# Nanobody variants against an Rpn family nuclease

This site on the Burkholderiaceae Rpn family recombination-promoting nuclease/putative transposase posed a problem of mixed chemistry. Nonpolar side chains on its helices and strands lay among charged and polar groups, so a binder had to cover greasy surface without stripping water from charges it could not pair.

Target sequence: MIPPRFLRAVNNARPHGAHRYDLFGPKIGRRLTLFGRLALDLWVRLETDPHVVTYCERPLCIPDAKPPRVVDFWVRTHDDEKLCLVLQTAEARSVAQGGRLFPAFQLWSQTSSLQLQMIHPRELDDPQVLHENRIMMLRYLAGSYARPVEKLTSDVITACSDGATLAELERRFATVDPMLVRSAVFRLVLRGEVACPALAFEPLGPNTHLEPV

Starting nanobody (VHH) sequence: QVQLQESGGGLVQPGGSLRLSCAASGFTFGGLHMSWVRQAPGEGREWVSGISRDGFWKDYADSVKGRFTIARDNVKNTLYLLMDSLKSDDTAVYYCAKHRAQREITRIDDIDSWGQGTQVTVSS

Computed backbone of the complex, before any changes:
């Protein structure tokens, strides 16, 4: 496993008016603090997308930026590494008018094998039900972090071969802690190894249907 | 049961444009990474472009970067490839492809299902 290029946020200075979120990141195995709903929305995508290996919040400040500008995330995917900037209102307007943001930093990132990705806030508009379901799944993963579940996940895949509800899976594995059963199911959904067709449309619950991919 | 049906190929002059579509059924389309792969006459299959399950991450082979755009519509269960500035070297059968492992979007050996393909021919 290749070590992360960035390990810790540069600081926890709260931007003016931003809500604070104190979270646990299953992919990074540690707590983190995020500021503002857009950072939370991106974090949910990073933690729930099997393409993403690991990440670090606020990995560096952009040199010579006026006013000071912190990069929102560093991300390692299975294919590459990225620096992500969630565009602020003025930045999005500048880009829409053909402006170039941080041209020296863009050049530096290219020569450092880091793809600079500028993210318009609209790219983070998920259905609210999907967002809430993903948060719930991440809470279960956090609560069972570092528990060995390889055998359980294999058995859950087999149990889903003809389709099953979450309640049916919990009954089938009734000798196992229900929180751990749910954690195993949610790991498989997030990995794309079990399908949940209604994930974006209905709140997770006992009648949630799981099926083979 | 997995079904992938490509359309939108055809004959086009160099510099022209085409839009390929792939209708998907028999699986939960929005839960899986997808790719376009092409095969020129007498050649092996070449990965062209990939897109993550929610459409957020995209990647392209160097030979098509800046000219091709991949997109997906998870409501309509449809994958797209918008091809601009076409060259004779782009002549191939283009396949819609479903990924198995949901980790990489660039690896042809992660693909477990293919469509029948649609022919794209670029000639003057």
């Amino acid at each position: 496993m290749i070590p992360p290029r960035f390990l810790r946020a540069v600081n926890n200075a709260r931007p003016h008016g931003a809500h604070r979120y104190d979270l646990f990141g299953p992919k990074i195995g540690r707590r983190l603090t995020l500021f503002g709903r857009l950072a939370l929305d991106l974090w949910v995508r990073l933690e729930t997308d099997p393409h993403v290996v690991t990440y670090c919040e606020r990995p560096l400040c952009i040199p010579d930026a006026k006013p000071p500008r912190v990069v929102d995330f560093w991300v390692r995917t299975h294919d590459d590494e990225k620096l992500c900037l969630v565009l602020q209102t003025a930045e999005a307007r500048s880009v829409a008018q053909g402006g170039r943001l941080f041209p020296a930093f863009q050049l530096w990132s290219q020569t450092s094998s880091l793809q600079l990705q500028m993210i318009h806030p609209r790219e983070l508009d998920d259905p609210q039900v999907l967002h809430e379901n993903r948060i719930m799944m991440l809470r279960y993963l956090a609560g069972s972090y570092a528990r060995p579940v390889e055998k359980l996940t294999s058995d859950v895949i087999t149990a889903c071969s003809d389709g099953a509800t979450l309640a049916e899976l919990e009954r089938r594995f009734a000798t196992v802690d229900p929180m751990l059963v749910r954690s195993a199911v949610f790991r498989l959904v997030l990995r794309g190894e079990v399908a949940c067709p209604a994930l974006a449309f209905e709140p997770l619950g006992p009648n949630t249907h799981l099926e083979p991919v | 049961q997995v079904q992938l049906q490509e359309s939108g190929g055809g004959l086009v002059q160099p510099g022209g444009s085409l839009r390929l579509s792939c209708a998907a059924s028999g699986f939960t389309f929005g839960g899986l990474h997808m790719s376009w792969v092409r095969q020129a006459p007498g050649e092996g299959r070449e990965w062209v472009s990939g897109i993550s399950r929610d459409g957020f991450w995209k990647d392209y082979a160097d030979s098509v970067k800046g000219r091709f755009t991949i997109a997906r519509d998870n409501v309509k269960n449809t994958l797209y490839l918008l091809m601009d500035s076409l060259k004779s070297d782009d002549t191939a059968v283009y396949y819609c492809a479903k990924h198995r492992a949901q980790r990489e979007i660039t690896r042809i050996d992660d693909i477990d299902s293919w469509g029948q393909g649609t022919q794209v021919t670029v000639s003057s």

All structures and changes in binding described here were computed, and none was confirmed by measurement. Numbering is sequential along each chain and follows no antibody scheme. Every mutation was in the binder, and each variant was built on and compared with the reference, meaning the best design up to that point.

## The binder's CDR2 and CDR3 loops

D54L/Q102P changed an aspartate in CDR2 and a glutamine in CDR3. Their contacts were unknown because the starting design could not be placed reliably on the target. The predicted effect of the pair was to weaken binding. The variant had no dependable pose either, so contacts could not explain the result.

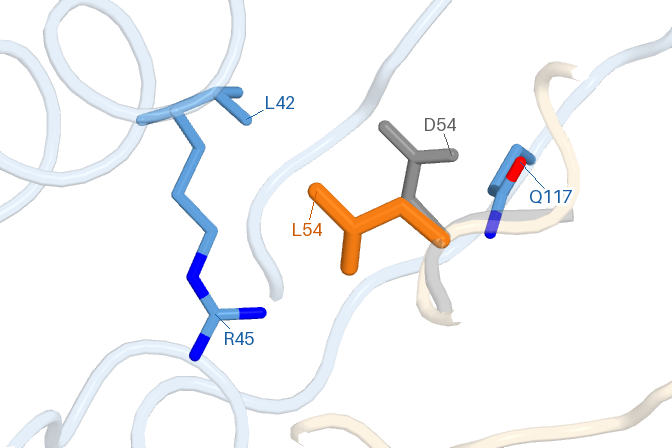
D54L near target L42, R45 and Q117, with the old binder overlaid on the new pose, the old side chain gray, the new one orange and target residues blue. Throughout, dashed lines are the polar contacts of just the one model drawn; some don't hold up in repeat predictions, and the text doesn't count them.

F56N/Q102F removed an aromatic ring from CDR2 and added one to CDR3, again at positions with no known partners. Relative to the reference, predicted binding deteriorated. Placement remained uncertain, leaving no structural explanation, and the starting design stayed the reference.

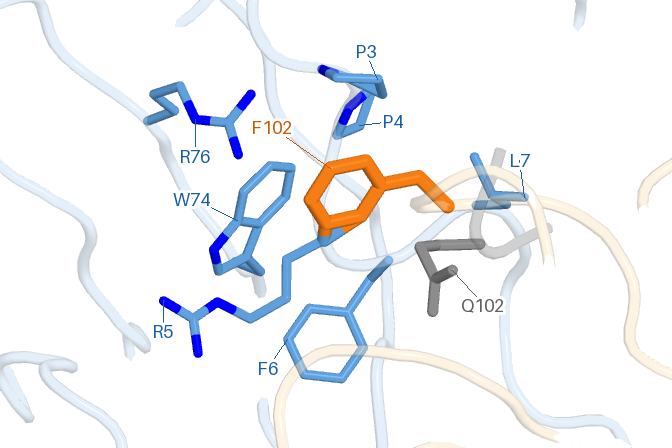
Q102F in an overlay near target P3, P4, R5, F6, L7, W74 and R76.

E104H replaced a CDR3 glutamate whose surroundings were likewise unresolved. Upon this mutation, the complex was predicted to form far more readily, and the variant became the reference. The binder now had a well-defined pose, in which H104 lay against target H78 and D79 and hydrogen-bonded to D79. A glutamate there would probably have been repelled by that aspartate.

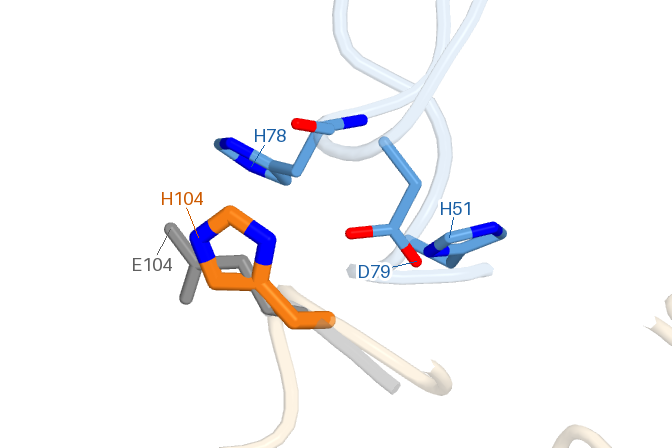
E104H with target H51, H78 and D79.

## The target's nonpolar patches and the H78–D80 loop

F56Y added a hydroxyl to a CDR2 ring that rested against target L42, R45, I119 and L124. Its computed effect was to weaken binding greatly. The variant could not be positioned with confidence. A plausible reason was that this largely nonpolar patch offered neither room nor a good partner for the hydroxyl.

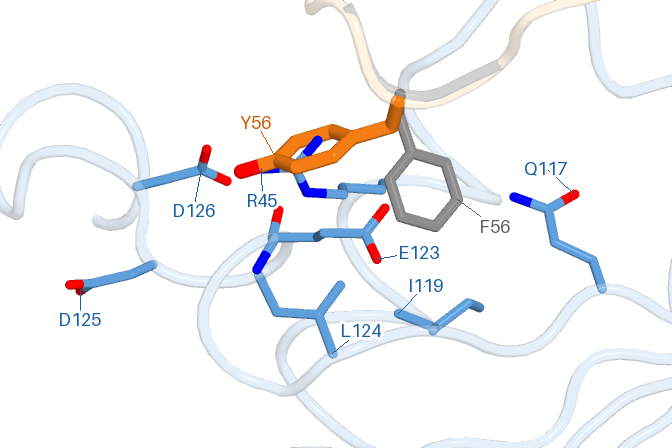
F56Y overlaid on the earlier pose, with target R45, Q117, I119, E123 and L124.

H104R exchanged the histidine that contacted target H78 and D79 for a longer, positively charged residue. Relative to the reference, predicted binding stayed about the same, and histidine was kept. R104 touched both residues, formed a salt bridge with D79 and hydrogen-bonded to the H78 backbone. Apparently either side chain could partner the aspartate, and a full charge added little.

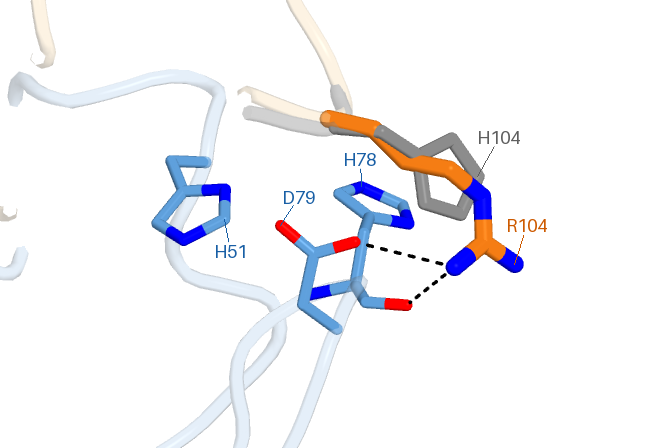
H104R with target H51, H78 and D79.

R53P/W57Y/R103K altered both binder loops. In CDR2, R53 had hydrogen-bonded to the backbones of target T48 and L190, touched P50 and sat near the like charge of R134. Binder W57 had contacted target L46, H51, V52, V75, K82, C84 and Q117 and hydrogen-bonded to D49. In CDR3, R103 had touched target H78 and made a backbone hydrogen bond to H51. With these mutations, the modelled complex formed far less readily. No reliable pose remained, and although losing the broad tryptophan contact was a likely contributor, the three effects could not be separated.

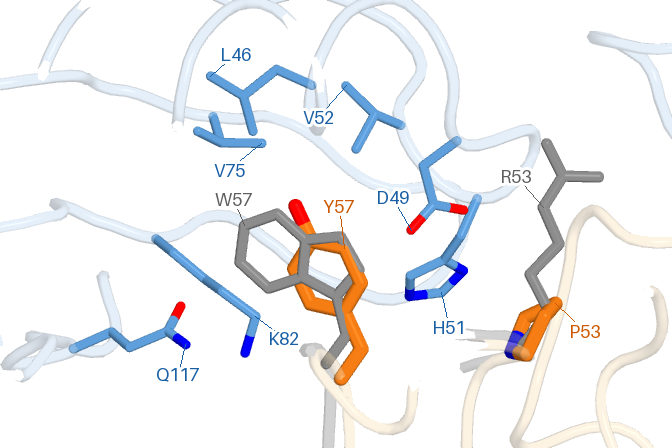
W57Y and R53P with target L46, D49, H51, V52, V75, K82 and Q117.

R53W/Q102L/T106N replaced the same R53, along with Q102, which lay against target P50, and the CDR3 residue T106, which touched and hydrogen-bonded to target D79. Their predicted effect was to strengthen binding, and all three were carried forward. W53 settled against target L130 and A200, L102 kept the P50 contact, and N106 bonded to D79 through its backbone.

Elsewhere, binder F56 gained contact with target E123 and a backbone hydrogen bond to Q117, while binder W57 lost target V52. Binder D54 lost its salt bridge to target R134 and traded one acidic neighbour, D49, for another, D126. Covering nonpolar surface and removing a positive charge near R134 may have helped, but no mutation was tested alone.

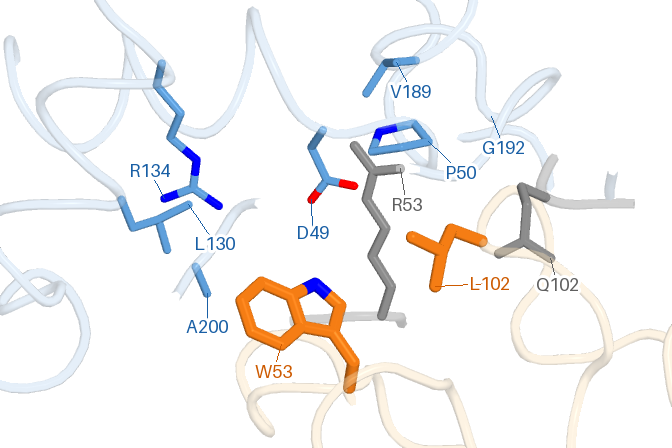
R53W and Q102L with target P50, L130, R134 and A200.

D59F/N106H changed a CDR2 aspartate close to the like charge of target D80, together with the asparagine on target D79. Relative to the new reference, computed binding deteriorated sharply. F59 lay against target H51, D79, D80 and K82, while H106 kept the asparagine's contacts. Covering charged groups with a nonpolar ring may have cost more than the relief from repulsion was worth, though the histidine could also have contributed.

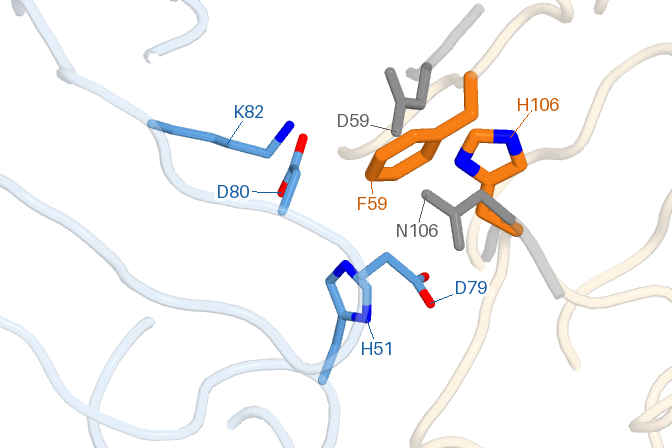
D59F and N106H with target H51, D79, D80 and K82.

A101S/N106T changed a CDR3 alanine that only grazed target V213 and returned position 106, on target D79, to threonine. Upon these mutations, the complex was predicted to form more readily, and the variant became the reference. S101 still made only marginal contact. T106 kept the backbone bond to D79 and added a side-chain hydrogen bond, and binder D59 gained a salt bridge with target K82. These polar contacts offered a likely explanation, although the serine's share was unknown.

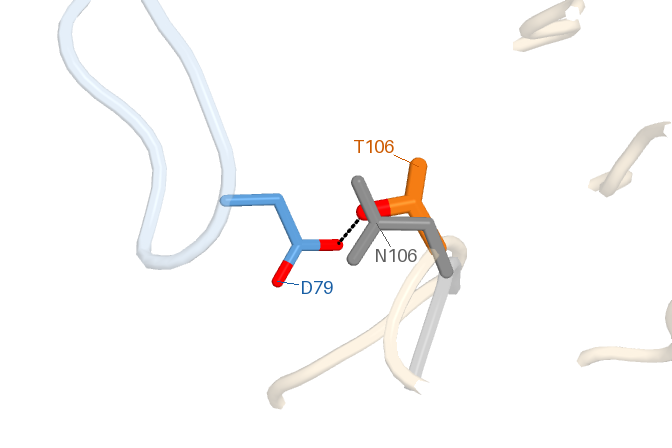
N106T with target D79.

## The surface around target P50 and H51

L102G/H104R altered the leucine that rested on target P50 and shared a backbone-to-backbone hydrogen bond with H51, plus the histidine on target H78 and D79. The pair was predicted to weaken binding greatly. G102 only brushed target P50 and G192, while R104 made the same contacts as in the H104R variant. Binder W57 regained target V52, and binder D54 was no longer near target D126. Because H104R alone had been about neutral on an earlier reference, the likelier cause was the glycine, through lost nonpolar contact or a looser loop.

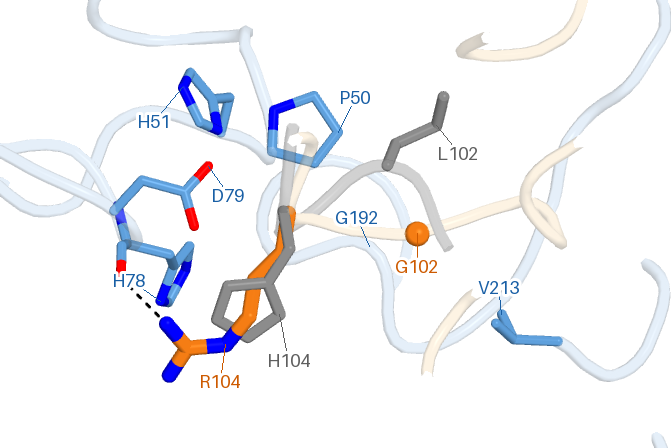
H104R and L102G with target P50, H51, H78, D79 and G192.

W57V put a small branched side chain in place of the indole that spanned target L46, H51, K82, C84 and Q117 and hydrogen-bonded to D49. Against the reference, predicted binding deteriorated severely, and the pose became uncertain. Valine presumably could not fill the same space, and its side chain had no donor for D49.

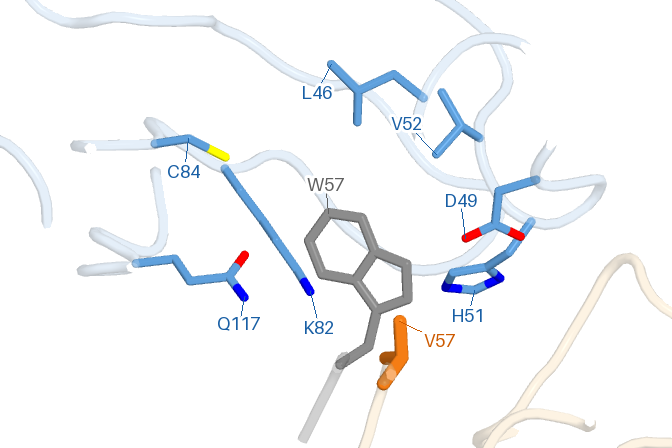
W57V with target L46, D49, H51, K82, C84 and Q117.

I105V shortened a CDR3 residue that touched target H51 and made a backbone hydrogen bond to target D79. With this mutation, the modelled complex formed about as readily, and isoleucine was retained. V105 preserved both interactions, suggesting that the extra carbon contributed little.

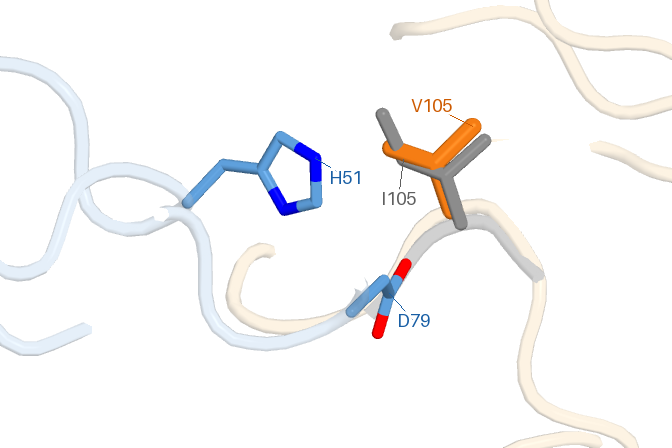
I105V with target H51 and D79.

F56I/I105Y changed that same isoleucine and the phenylalanine lying against target L42, R45, I119, E123 and L124. The computed effect was to weaken binding greatly. I56 kept the backbone bond to target Q117 and contact with R45 and I119, but no longer reached L42, E123 or L124. Y105 retained the earlier contacts and added hydrogen bonds to target D80 and K82.

Binder D59 also lost its salt bridge to target K82, binder W53 lost target A200, and binder D54 lay near target D49 instead of D126. Poorer filling at position 56 or competition for K82 from the tyrosine could each have been responsible.

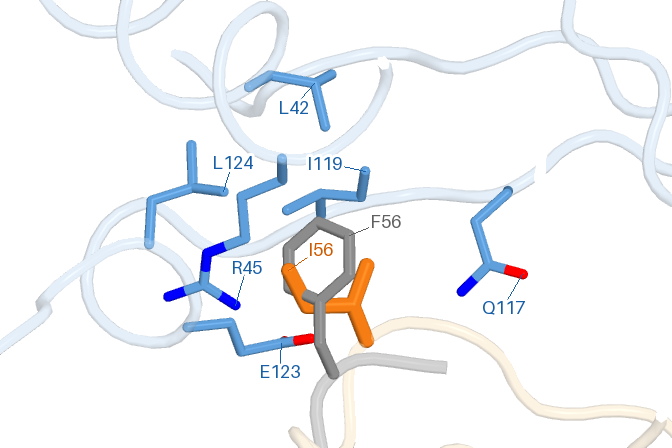
F56I with target L42, R45, Q117, I119, E123 and L124.

W57Y/R103G/I105P replaced the tryptophan bonded to target D49, the isoleucine bonded to target D79, and binder R103. That arginine still contacted target H51 and H78, and by now also had a hydrogen bond to the R191 backbone and a salt bridge with E193. Relative to the reference, predicted binding fell steeply, and no trustworthy pose emerged. Any of the changes might have mattered, since tyrosine was smaller than tryptophan, glycine could not form the salt bridge, and proline lacked a backbone NH.

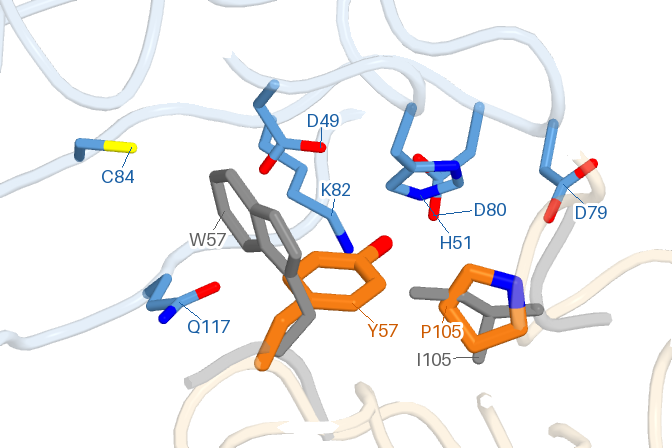
W57Y and I105P overlaid on the earlier pose, with target D49, H51, D79, D80 and K82.

G31A/L102A/H104Y changed a CDR1 glycine with no consistent target contact, the leucine on target P50 and the histidine bonded to target D79. Upon these mutations, the complex was expected to form less readily. A31 touched target P197, and A102 kept both the P50 contact and the backbone bond with H51. Y104 still lay against target H78 and D79 but made no hydrogen bond, and the binder's framework K65 lost its bond to target Q115. The missing bonds and the smaller side chain at 102 were possible causes.

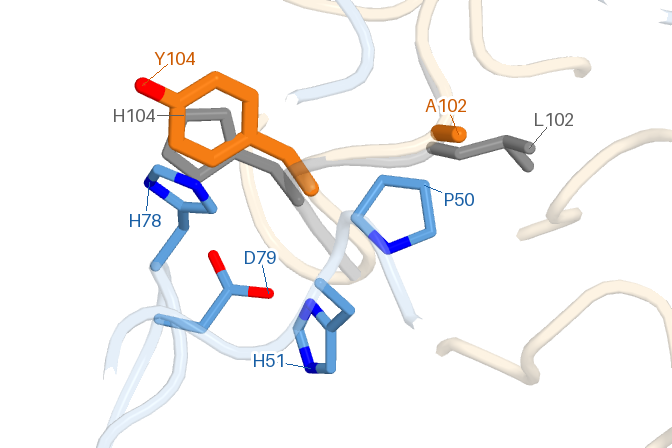
H104Y and L102A with target P50, H51, H78 and D79.

## The interface as a whole

The best design overall was the reference established by A101S/N106T, which differed from the start by R53W/A101S/Q102L/E104H. It had a confidently modelled interface and was predicted to bind far better than the starting nanobody.

Final sequence: QVQLQESGGGLVQPGGSLRLSCAASGFTFGGLHMSWVRQAPGEGREWVSGISWDGFWKDYADSVKGRFTIARDNVKNTLYLLMDSLKSDDTAVYYCAKHRSLRHITRIDDIDSWGQGTQVTVSS

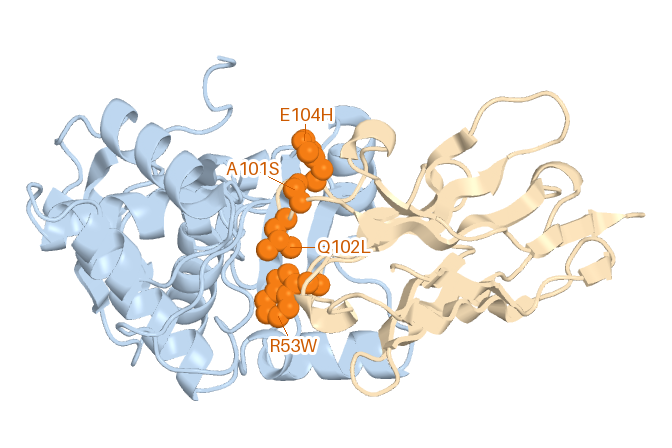
The whole final complex, with the target pale blue, the binder pale orange and the side chains that differ from the start as orange spheres.

In CDR2, the predictions favored large aromatic side chains of particular shapes. The clearest cases were phenylalanine at 56, against target L42, I119 and L124, and tryptophan at 57, with its broad contact and hydrogen bond to target D49. Tryptophan at 53, on target L130 and A200, and aspartate at 59, paired with target K82, had support only from combined mutations.

In CDR3, they favored histidine or arginine at 104 as a partner for target D79, and either isoleucine or valine at 105 against target H51. Combined mutations also pointed to leucine at 102 over target P50, arginine at 103 reaching target E193, and threonine at 106 bonding to D79.

The predictions argued against an acidic residue at 104, an added hydroxyl at 56 and a small side chain at 57. Less directly, they disfavored a nonpolar ring at 59, and glycine or proline in the stretch of CDR3 whose backbone bonded to target H51 and D79.